# Substitutions in a minibinder against a Ruminococcus sigma-24 subunit

The target was the RNA polymerase sigma-24 subunit, ECF subfamily, from Ruminococcus.

Target sequence: MTDEEILALMQQNDTSALDALMERYKTLVSFIISQSVRGSADIEEAVQDTFFKVWRNRSSIDTEKRSLKGYISMVARSCAEDKRRSTARHANTDDISEKENDLGIDIDYEDEAAKKVNMRIIAETIREMPSPEREIFIERYYFRLTIRDIAEKHNIKPKKAENILSRRKKKLGKELMKKGIILS

Starting binder sequence: MSEDEELEEKLQNYFQRAQELYESFLSRSESGGPLSEEQVEEVLDFMEEGAELWDELDEMFEQ

The two are predicted to dock like this:
């Protein structure tokens, strides 16, 4: 079933279109969400929220402005961000600077020059970090460990872990700008 | 199997492996110290694989 056929059926309120939409897009949606959400239960919940929102707003979808794929991808990224924020609060993190602790790896397609994060370049940059700073960076931003957990694992003071993370995040940002991945 | 179905299988496999990596790390995190060099390389290789799949996905689903 084509995207055009799926959309037409959805706009006619034919619920069989929802099954077709999920069959076609669940893997893409799951992949997008998994880039910023950890844990299978949280991922599944965000996937369900994505399809619910797409269905709810089906009459407003305008494929002359954005393909169905583009639209559902945008909704998936929004749901992933909502889930990430909710999970951070439920993990009881004292994180008033949650945005400061995020690498901003997800790309917003609103900016032509920064359409997606190149994970290859990020991985290369991380690989060049000296040990143990490389490990600390991965533990924080890929595995989302708290500063306290990281400090304990490395037998260092939390302030030292914070300083390392701040310095390396700033350096990564500069490298990404030099390679044209994010605009300043 | 069509090109779309092959890529979807790759993505599902990638997602399953990502989940296994995360769960393996969580299990070790409760009992262990810092990431090993082997684990670091596994994570970084996995990030590079994801970038390649993302590029394939972009090309296949953009019209």
């Amino acid at each position: 079933m084509t995207d055009e056929e799926i959309l037409a059926l959805m706009q006619q309120n034919d619920t069989s279109a929802l099954d077709a939409l999920m069959e076609r897009y669940k893997t893409l949606v799951s992949f997008i969400i998994s880039q910023s959400v950890r844990g299978s239960a949280d991922i599944e919940e965000a996937v369900q929220d994505t399809f619910f929102k797409v269905w709810r707003n089906r009459s407003s979808i305008d494929t002359e402005k954005r393909s169905l794929k583009g639209y559902i991808s945008m909704v998936a990224r929004s749901c992933a961000e909502d889930k990430r924020r909710s999970t951070a609060r439920h993990a009881n993190t004292d994180d008033i600077s949650e945005k400061e602790n995020d690498l901003g790896i997800d790309i917003d397609y609103e900016d032509e020059a920064a359409k997606k994060v190149n994970m290859r370049i990020i991985a290369e940059t991380i690989r060049e970090m000296p040990s143990p700073e490389r490990e600390i960076f991965i533990e924080r931003y890929y595995f989302r460990l708290t500063i306290r957990d990281i400090a304990e694992k490395h037998n260092i003071k939390p302030k030292k872990a914070e300083n390392i993370l701040s310095r390396r995040k700033k350096k990564l940002g500069k490298e990404l700008m030099k390679k044209g991945i994010i605009l300043s | 199997m069509s090109e779309d179905e092959e890529l979807e299988e790759k993505l599902q496999n990638y997602f399953q492996r990502a989940q296994e990596l995360y769960e393996s790390f969580l299990s070790r995190s409760e009992s262990g110290g810092p990431l090993s060099e082997e684990q670091v390389e596994e994570v970084l290789d996995f990030m590079e694989e994801g970038a390649e799949l993302w590029d394939e996905l972009d090309e296949m689903f953009e019209q």

All structures and binding effects described here were computed, and would need confirming by experiment.

## Design 1: G33E

The starting binder served as the first template. Its loop residue G33 made a backbone hydrogen bond to target K153. The G33E variant was predicted to be better able to bind the target, and it became the template. E33 only grazed K153, and the backbone bonds from binder positions 32 and 33 to that lysine disappeared. The contacts do not explain the gain, though an acid near a lysine may be favorable even without a salt bridge.

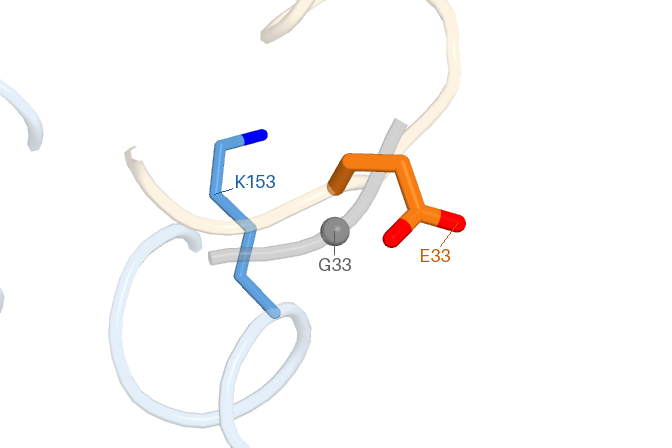
G33E beside target K153, with the old residue in gray, the new one in orange and the target in blue. Only one of the repeated predictions is pictured each time, with dashes for its possible hydrogen bonds; the text follows the consensus of the predictions, so the two can differ.

## Design 2: V43A, D45N and W54N

In the binder's second helix, V43 lay against target I138, Y142 and F143, D45 formed a salt bridge with target R127, and W54 rested on target F31 and I32. With these substitutions, binding was likely to be better, and all three entered the template. A43 still met Y142, N45 hydrogen-bonded to R127, and N54 just brushed F31 and R77. Binder Y14 gained a hydrogen bond to target Q35, and binder L21 reached F143. Less bulk may have let the helices settle closer, but no substitution can be credited individually.

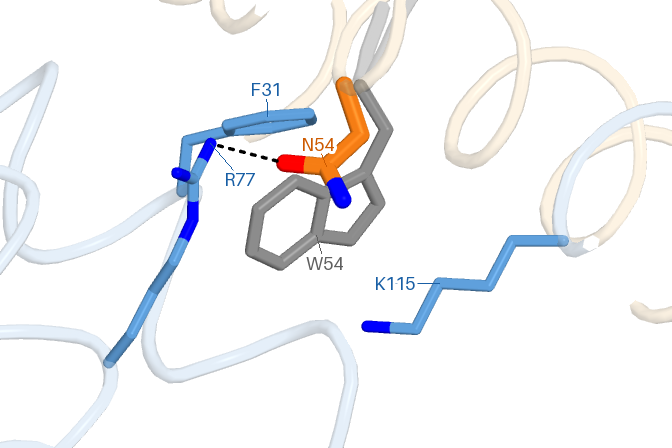
W54N near target F31, R77 and K115, with the old binder superimposed on the new pose.

## Design 3: F25D, P34D and M60E

Binder F25, in the first helix, contacted target F143 and L145, loop residue P34 leaned on target K153 and H154, and M60 skimmed target K69. Under these substitutions, predicted binding was far worse. E60 gained a salt bridge with K69, but D25 lost L145, D34 lost H154, and binder S29 lost its hydrogen bonds to K153. Placing a carboxylate against a hydrophobic patch and removing the loop's rigid proline are both plausible causes.

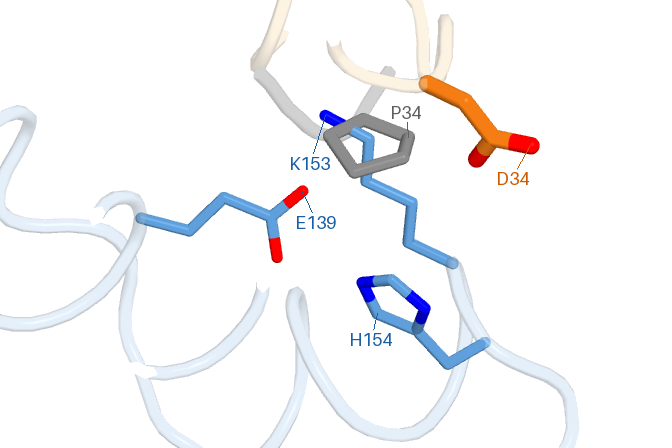
P34D with target E139, K153 and H154.

## Design 4: Y14N, S29Y and F61H

Binder Y14 touched target F31 and bonded to Q35, S29 hydrogen-bonded to target K153, and F61 lay on target K69 and S73. This variant was thought to leave the binder less able to bind. Y29 kept the backbone bond to K153, reached target E139 and L145, and bonded to the backbone of D149. However, N14 made no lasting contact, H61 only grazed target E81, and the binder moved on the surface. Weaker anchoring around F31, which binder L11 also left, may have outweighed the new contacts.

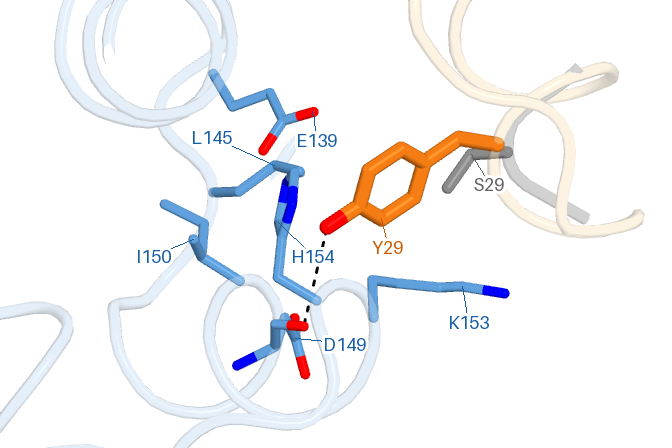
S29Y among target E139, L145, D149, I150, K153 and H154, with the old binder superimposed on the new pose.

## Design 5: S29D and F61E

The same two binder positions changed again: S29, bonded to target K153, and F61, resting on target K69 and S73. With these two acids, binding was likely to be comparable, and the template stayed as it was. D29 traded the hydrogen bonds for a salt bridge with K153, while E61 hardly reached target G70. The aromatic ring at 61 seemed dispensable, unless the salt bridge masked its loss.

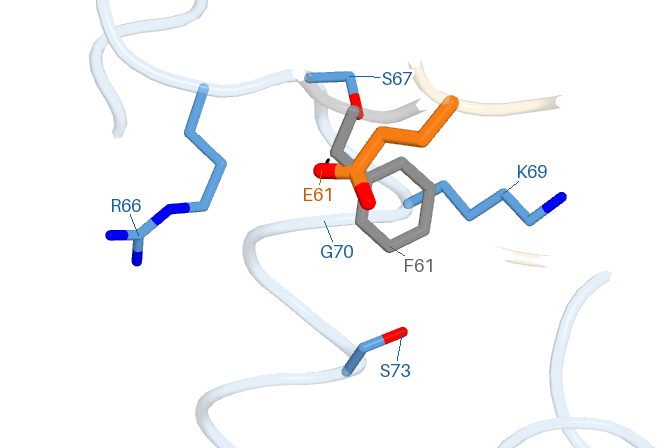
F61E near target R66, S67, K69, G70 and S73.

## Design 6: L35F

Binder L35, in the loop, nestled against target I138, E139 and F143, and its backbone hydrogen-bonded to E139. Under L35F, modelled binding was far worse. F35 retained only side-chain contact with E139, and the backbone bond was gone. Binder S29 also let go of target K153, and binder L21 of F143. The ring was probably too large for this recess and displaced the loop along with its neighbors.

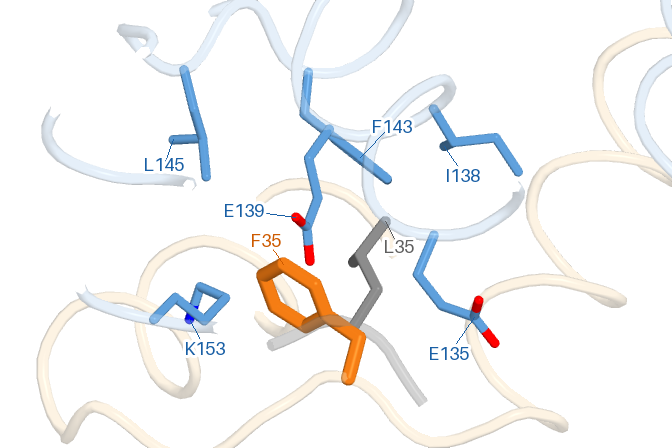
L35F with target E135, I138, E139, F143, L145 and K153.

## Design 7: L35F and E48I

The same substitution at binder L35 was paired with one at E48, which lay along target R120 and A123 and formed a salt bridge with R127, close to the acidic E124. The variant was predicted to be far less able to bind. F35 touched E139 and F143 but again lacked the backbone bond, and binder P34 left target K153 and H154. I48 met only A123. Since L35F alone was already so costly, little can be concluded about E48I.

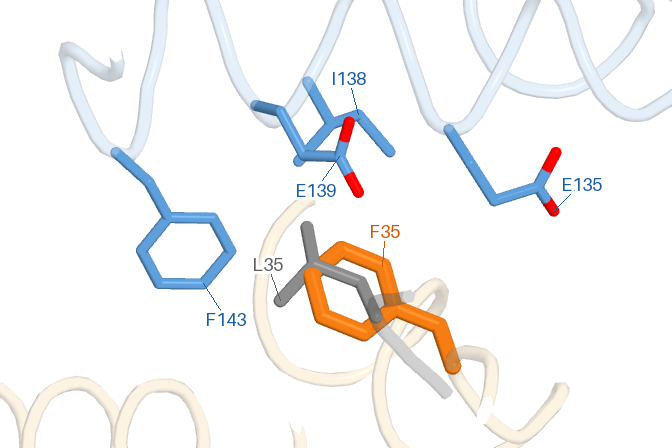
L35F with target E135, I138, E139 and F143.

## Design 8: N54S

Binder N54 made only glancing contact with target F31 and R77. With N54S, binding was expected to be comparable, so the template was kept. S54 was just as lightly engaged, near target F31 and Q35. Either small polar residue apparently served at a position that contributed little packing.

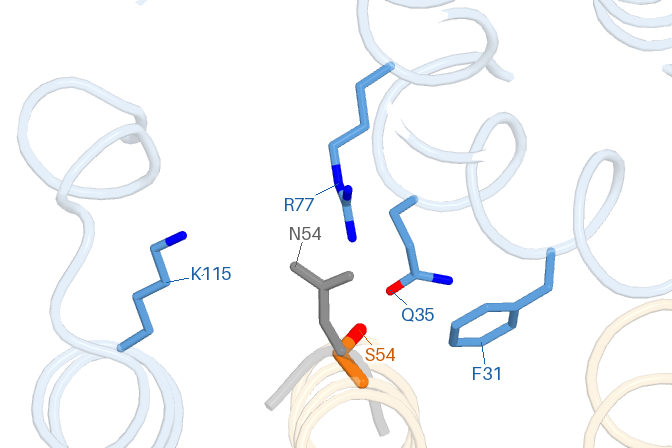
N54S near target F31, Q35, R77 and K115.

## Design 9: F15H and L44I

Binder F15 covered target S30, S34 and I43, while L44 sat among target A123, I126, R127 and I138. Under this pair, predicted binding was worse. I44 kept all of the leucine's partners, whereas H15 held only I43. That points toward the smaller, more polar histidine, although a β-branched isoleucine could also have disturbed the helix, and nearby binder V40 did lose target I138.

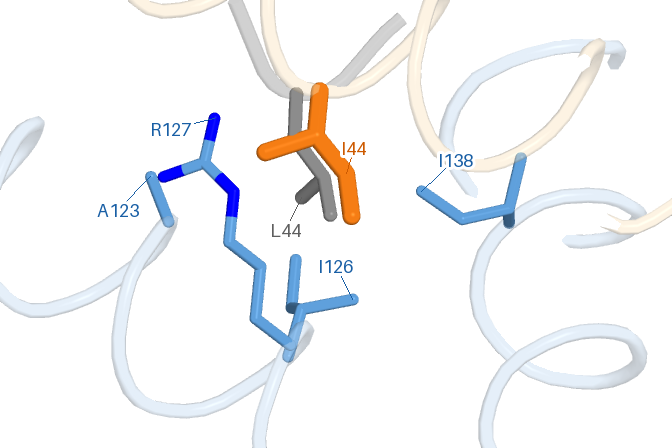
L44I among target A123, I126, R127 and I138.

## Design 10: L11A, F25Y and F61I

Binder L11 contacted target L28 and F31, F25 contacted target F143 and L145, and F61 contacted target K69 and S73. The variant was thought to be about as able to bind as the template, and was not carried forward. A11 kept F31, Y25 kept both partners, and I61 lay against K69 and G70. Unlike the earlier aspartate, tyrosine preserved the ring at 25, which may be what that hydrophobic patch requires.

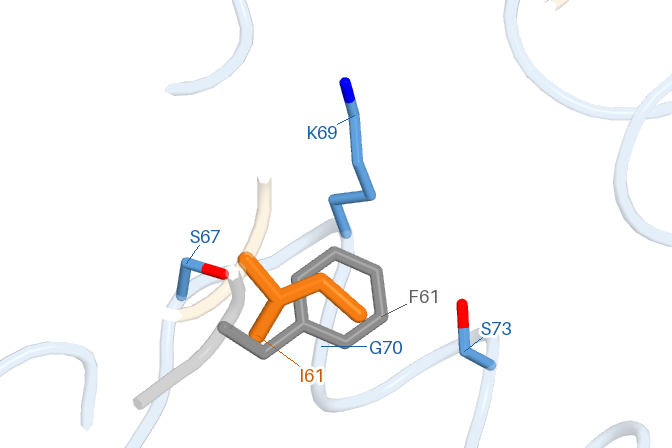
F61I near target S67, K69, G70 and S73.

## Design 11: G32Y

Binder G32, in the loop, was only marginally in contact with target K153. With G32Y, binding was likely to be poorer. Y32 reached target E152 and binder E33 gained a backbone bond to K153, but S29 lost its own backbone bond and P34 slipped off that lysine. Glycine allows backbone angles that tyrosine disfavors, so the substitution may have reshaped the loop unhelpfully.

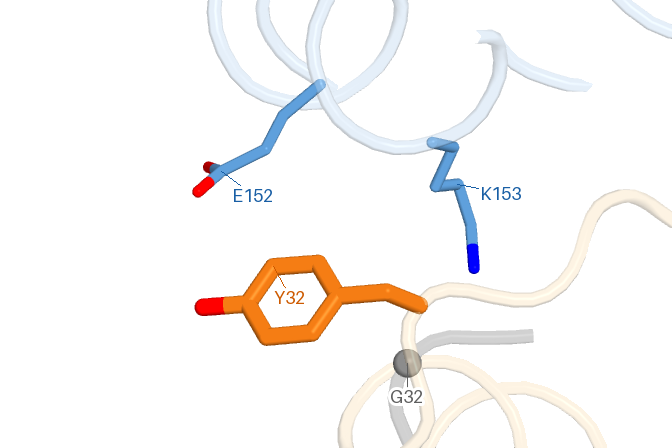
G32Y beside target E152 and K153.

## Design 12: L11I and S29D

Binder L11 lay against target L28 and F31, and S29 hydrogen-bonded to target K153. Under these substitutions, computed binding was far worse. I11 kept only F31, and D29 had no persistent partner, in contrast to its salt bridge in design 5. Both S29D and the loss of L28 contact had been tolerated in other combinations. Isoleucine's branching or the missing link to K153 may have mattered here, but the cause remains unresolved.

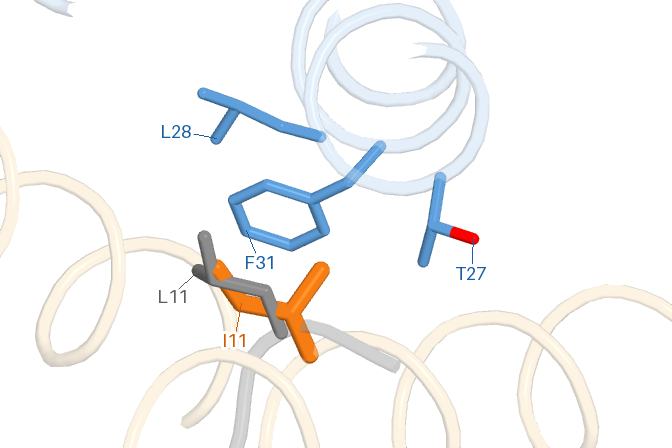
L11I with target T27, L28 and F31.

## Design 13: L11M and L35V

Binder L11, on target L28 and F31, changed together with L35, which sat against target I138, E139 and F143. This variant was predicted to be better able to bind, and it became the template. M11 retained both partners. V35 exchanged I138 for target E135 while keeping F143 and the backbone bond to E139. A compact side chain probably suited the recess that phenylalanine had fitted poorly, though flexible methionine could equally have supplied the gain.

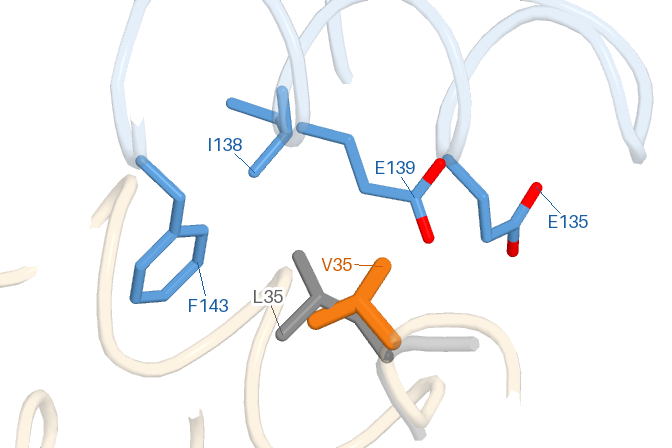
L35V with target E135, I138, E139 and F143.

## Design 14: E48D and E52S

Binder E48 lay along target R120 and A123 and paired with R127, while E52 skimmed target K116 and R120. With both shortened, binding was likely to be comparable, and the template stood. D48 kept the salt bridge with R127, S52 scarcely met R120, and binder D55 formed a new salt bridge with R120. The shorter acid apparently sufficed, perhaps helped by that new pairing.

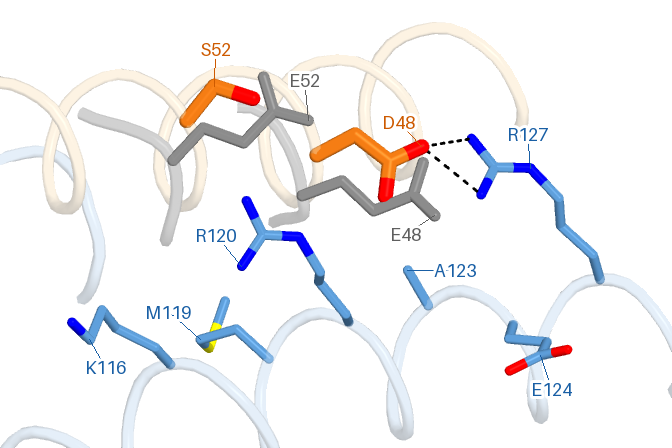
E48D and E52S with target K116, M119, R120, A123, E124 and R127.

## Design 15: A18N

Binder A18, in the first helix, had no consistent contact with the target. Under A18N, predicted binding was essentially unaffected, and the alanine stayed. N18 hydrogen-bonded to target Y142 and the backbone of target S34, but binder L21 lost contact with Y142. The new bonds may only have repaid the lost packing and the cost of stripping water from an amide.

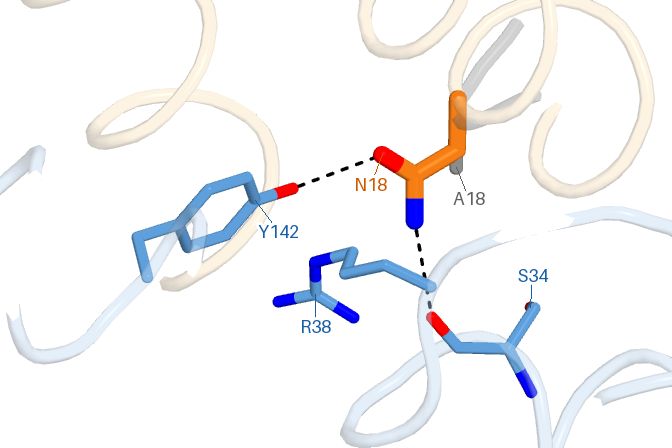
A18N with target S34, R38 and Y142.

## Design 16: Q12N, L21M and L57W

Binder Q12 grazed target T27, L21 rested on target Y142 and F143, and L57 touched target L28. The variant was thought to bind about as well as the template, and was not adopted. N12 and M21 kept the old contacts. W57 added target K69 and a hydrogen bond to S73, while binder F61 lost G70 and S73. The tryptophan seemed to take over part of its neighbor's surface, with little net gain.

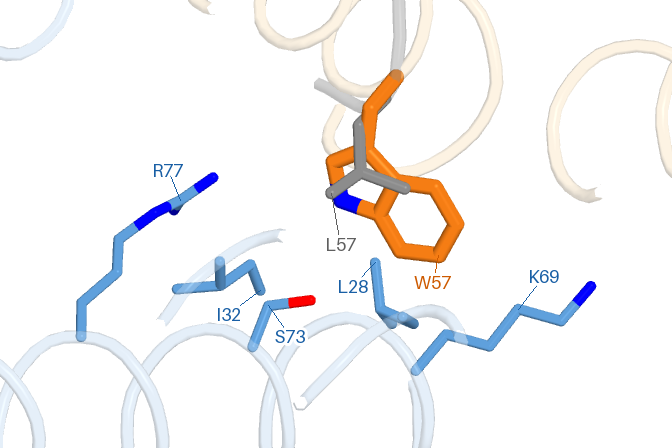
L57W with target L28, I32, K69, S73 and R77.

## Design 17: E52L

Binder E52 had only slight contact with target K116 and R120. With E52L, binding was expected to be comparable, leaving the template unchanged. L52 merely brushed R120. Like the earlier serine, this suggested a peripheral position where the charge mattered little.

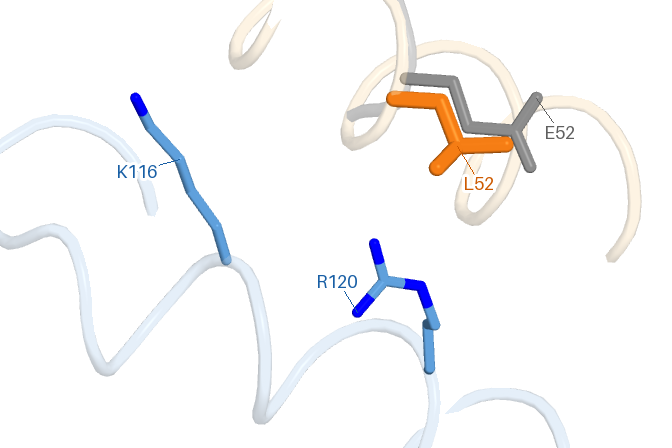
E52L near target K116 and R120.

## The final binder and what the target wants

The best binder was design 13, carrying L11M, G33E, L35V, V43A, D45N and W54N. It was predicted to bind far better than the starting binder, with a confidently modelled interface.

Final binder sequence: MSEDEELEEKMQNYFQRAQELYESFLSRSESGEPVSEEQVEEALNFMEEGAELNDELDEMFEQ

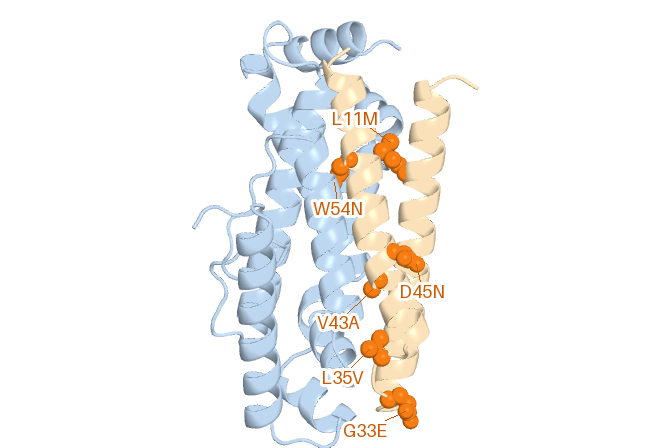
The final complex, with the target in pale blue, the binder in pale orange and the side chains that differ from the start as orange spheres.

The predictions favored hydrophobic cover over two target regions. Around target L28, F31 and I43, the binder used methionine at 11 and aromatic residues at 14 and 15. Across target M119, I126, I138, Y142, F143 and L145, it used L21, Y22, a ring at 25, V40, a small A43, L44 and M47. Designs with polar replacements at 14, 15 or 25 fared worse, although each carried other substitutions too.

The binder loop gave the clearest evidence. The predictions favored glycine at 32, glutamate at 33, and valine or leucine at 35 with its backbone bonded to target E139. S29 and P34 held target K153, and disruption of those contacts recurred among the poorer designs. Aromatic bulk at 32 or 35 was the thing to avoid, as each was predicted to weaken binding on its own.

Target R127 was met by binder acids at 41 and 48 and an amide at 45. Binder positions 52, 54 and 61 were more forgiving, and additional hydrogen bonds from 18 or 57 brought no predicted gain. Overall, the models favored a well-seated loop and snug hydrophobic packing over larger side chains or extra contacts.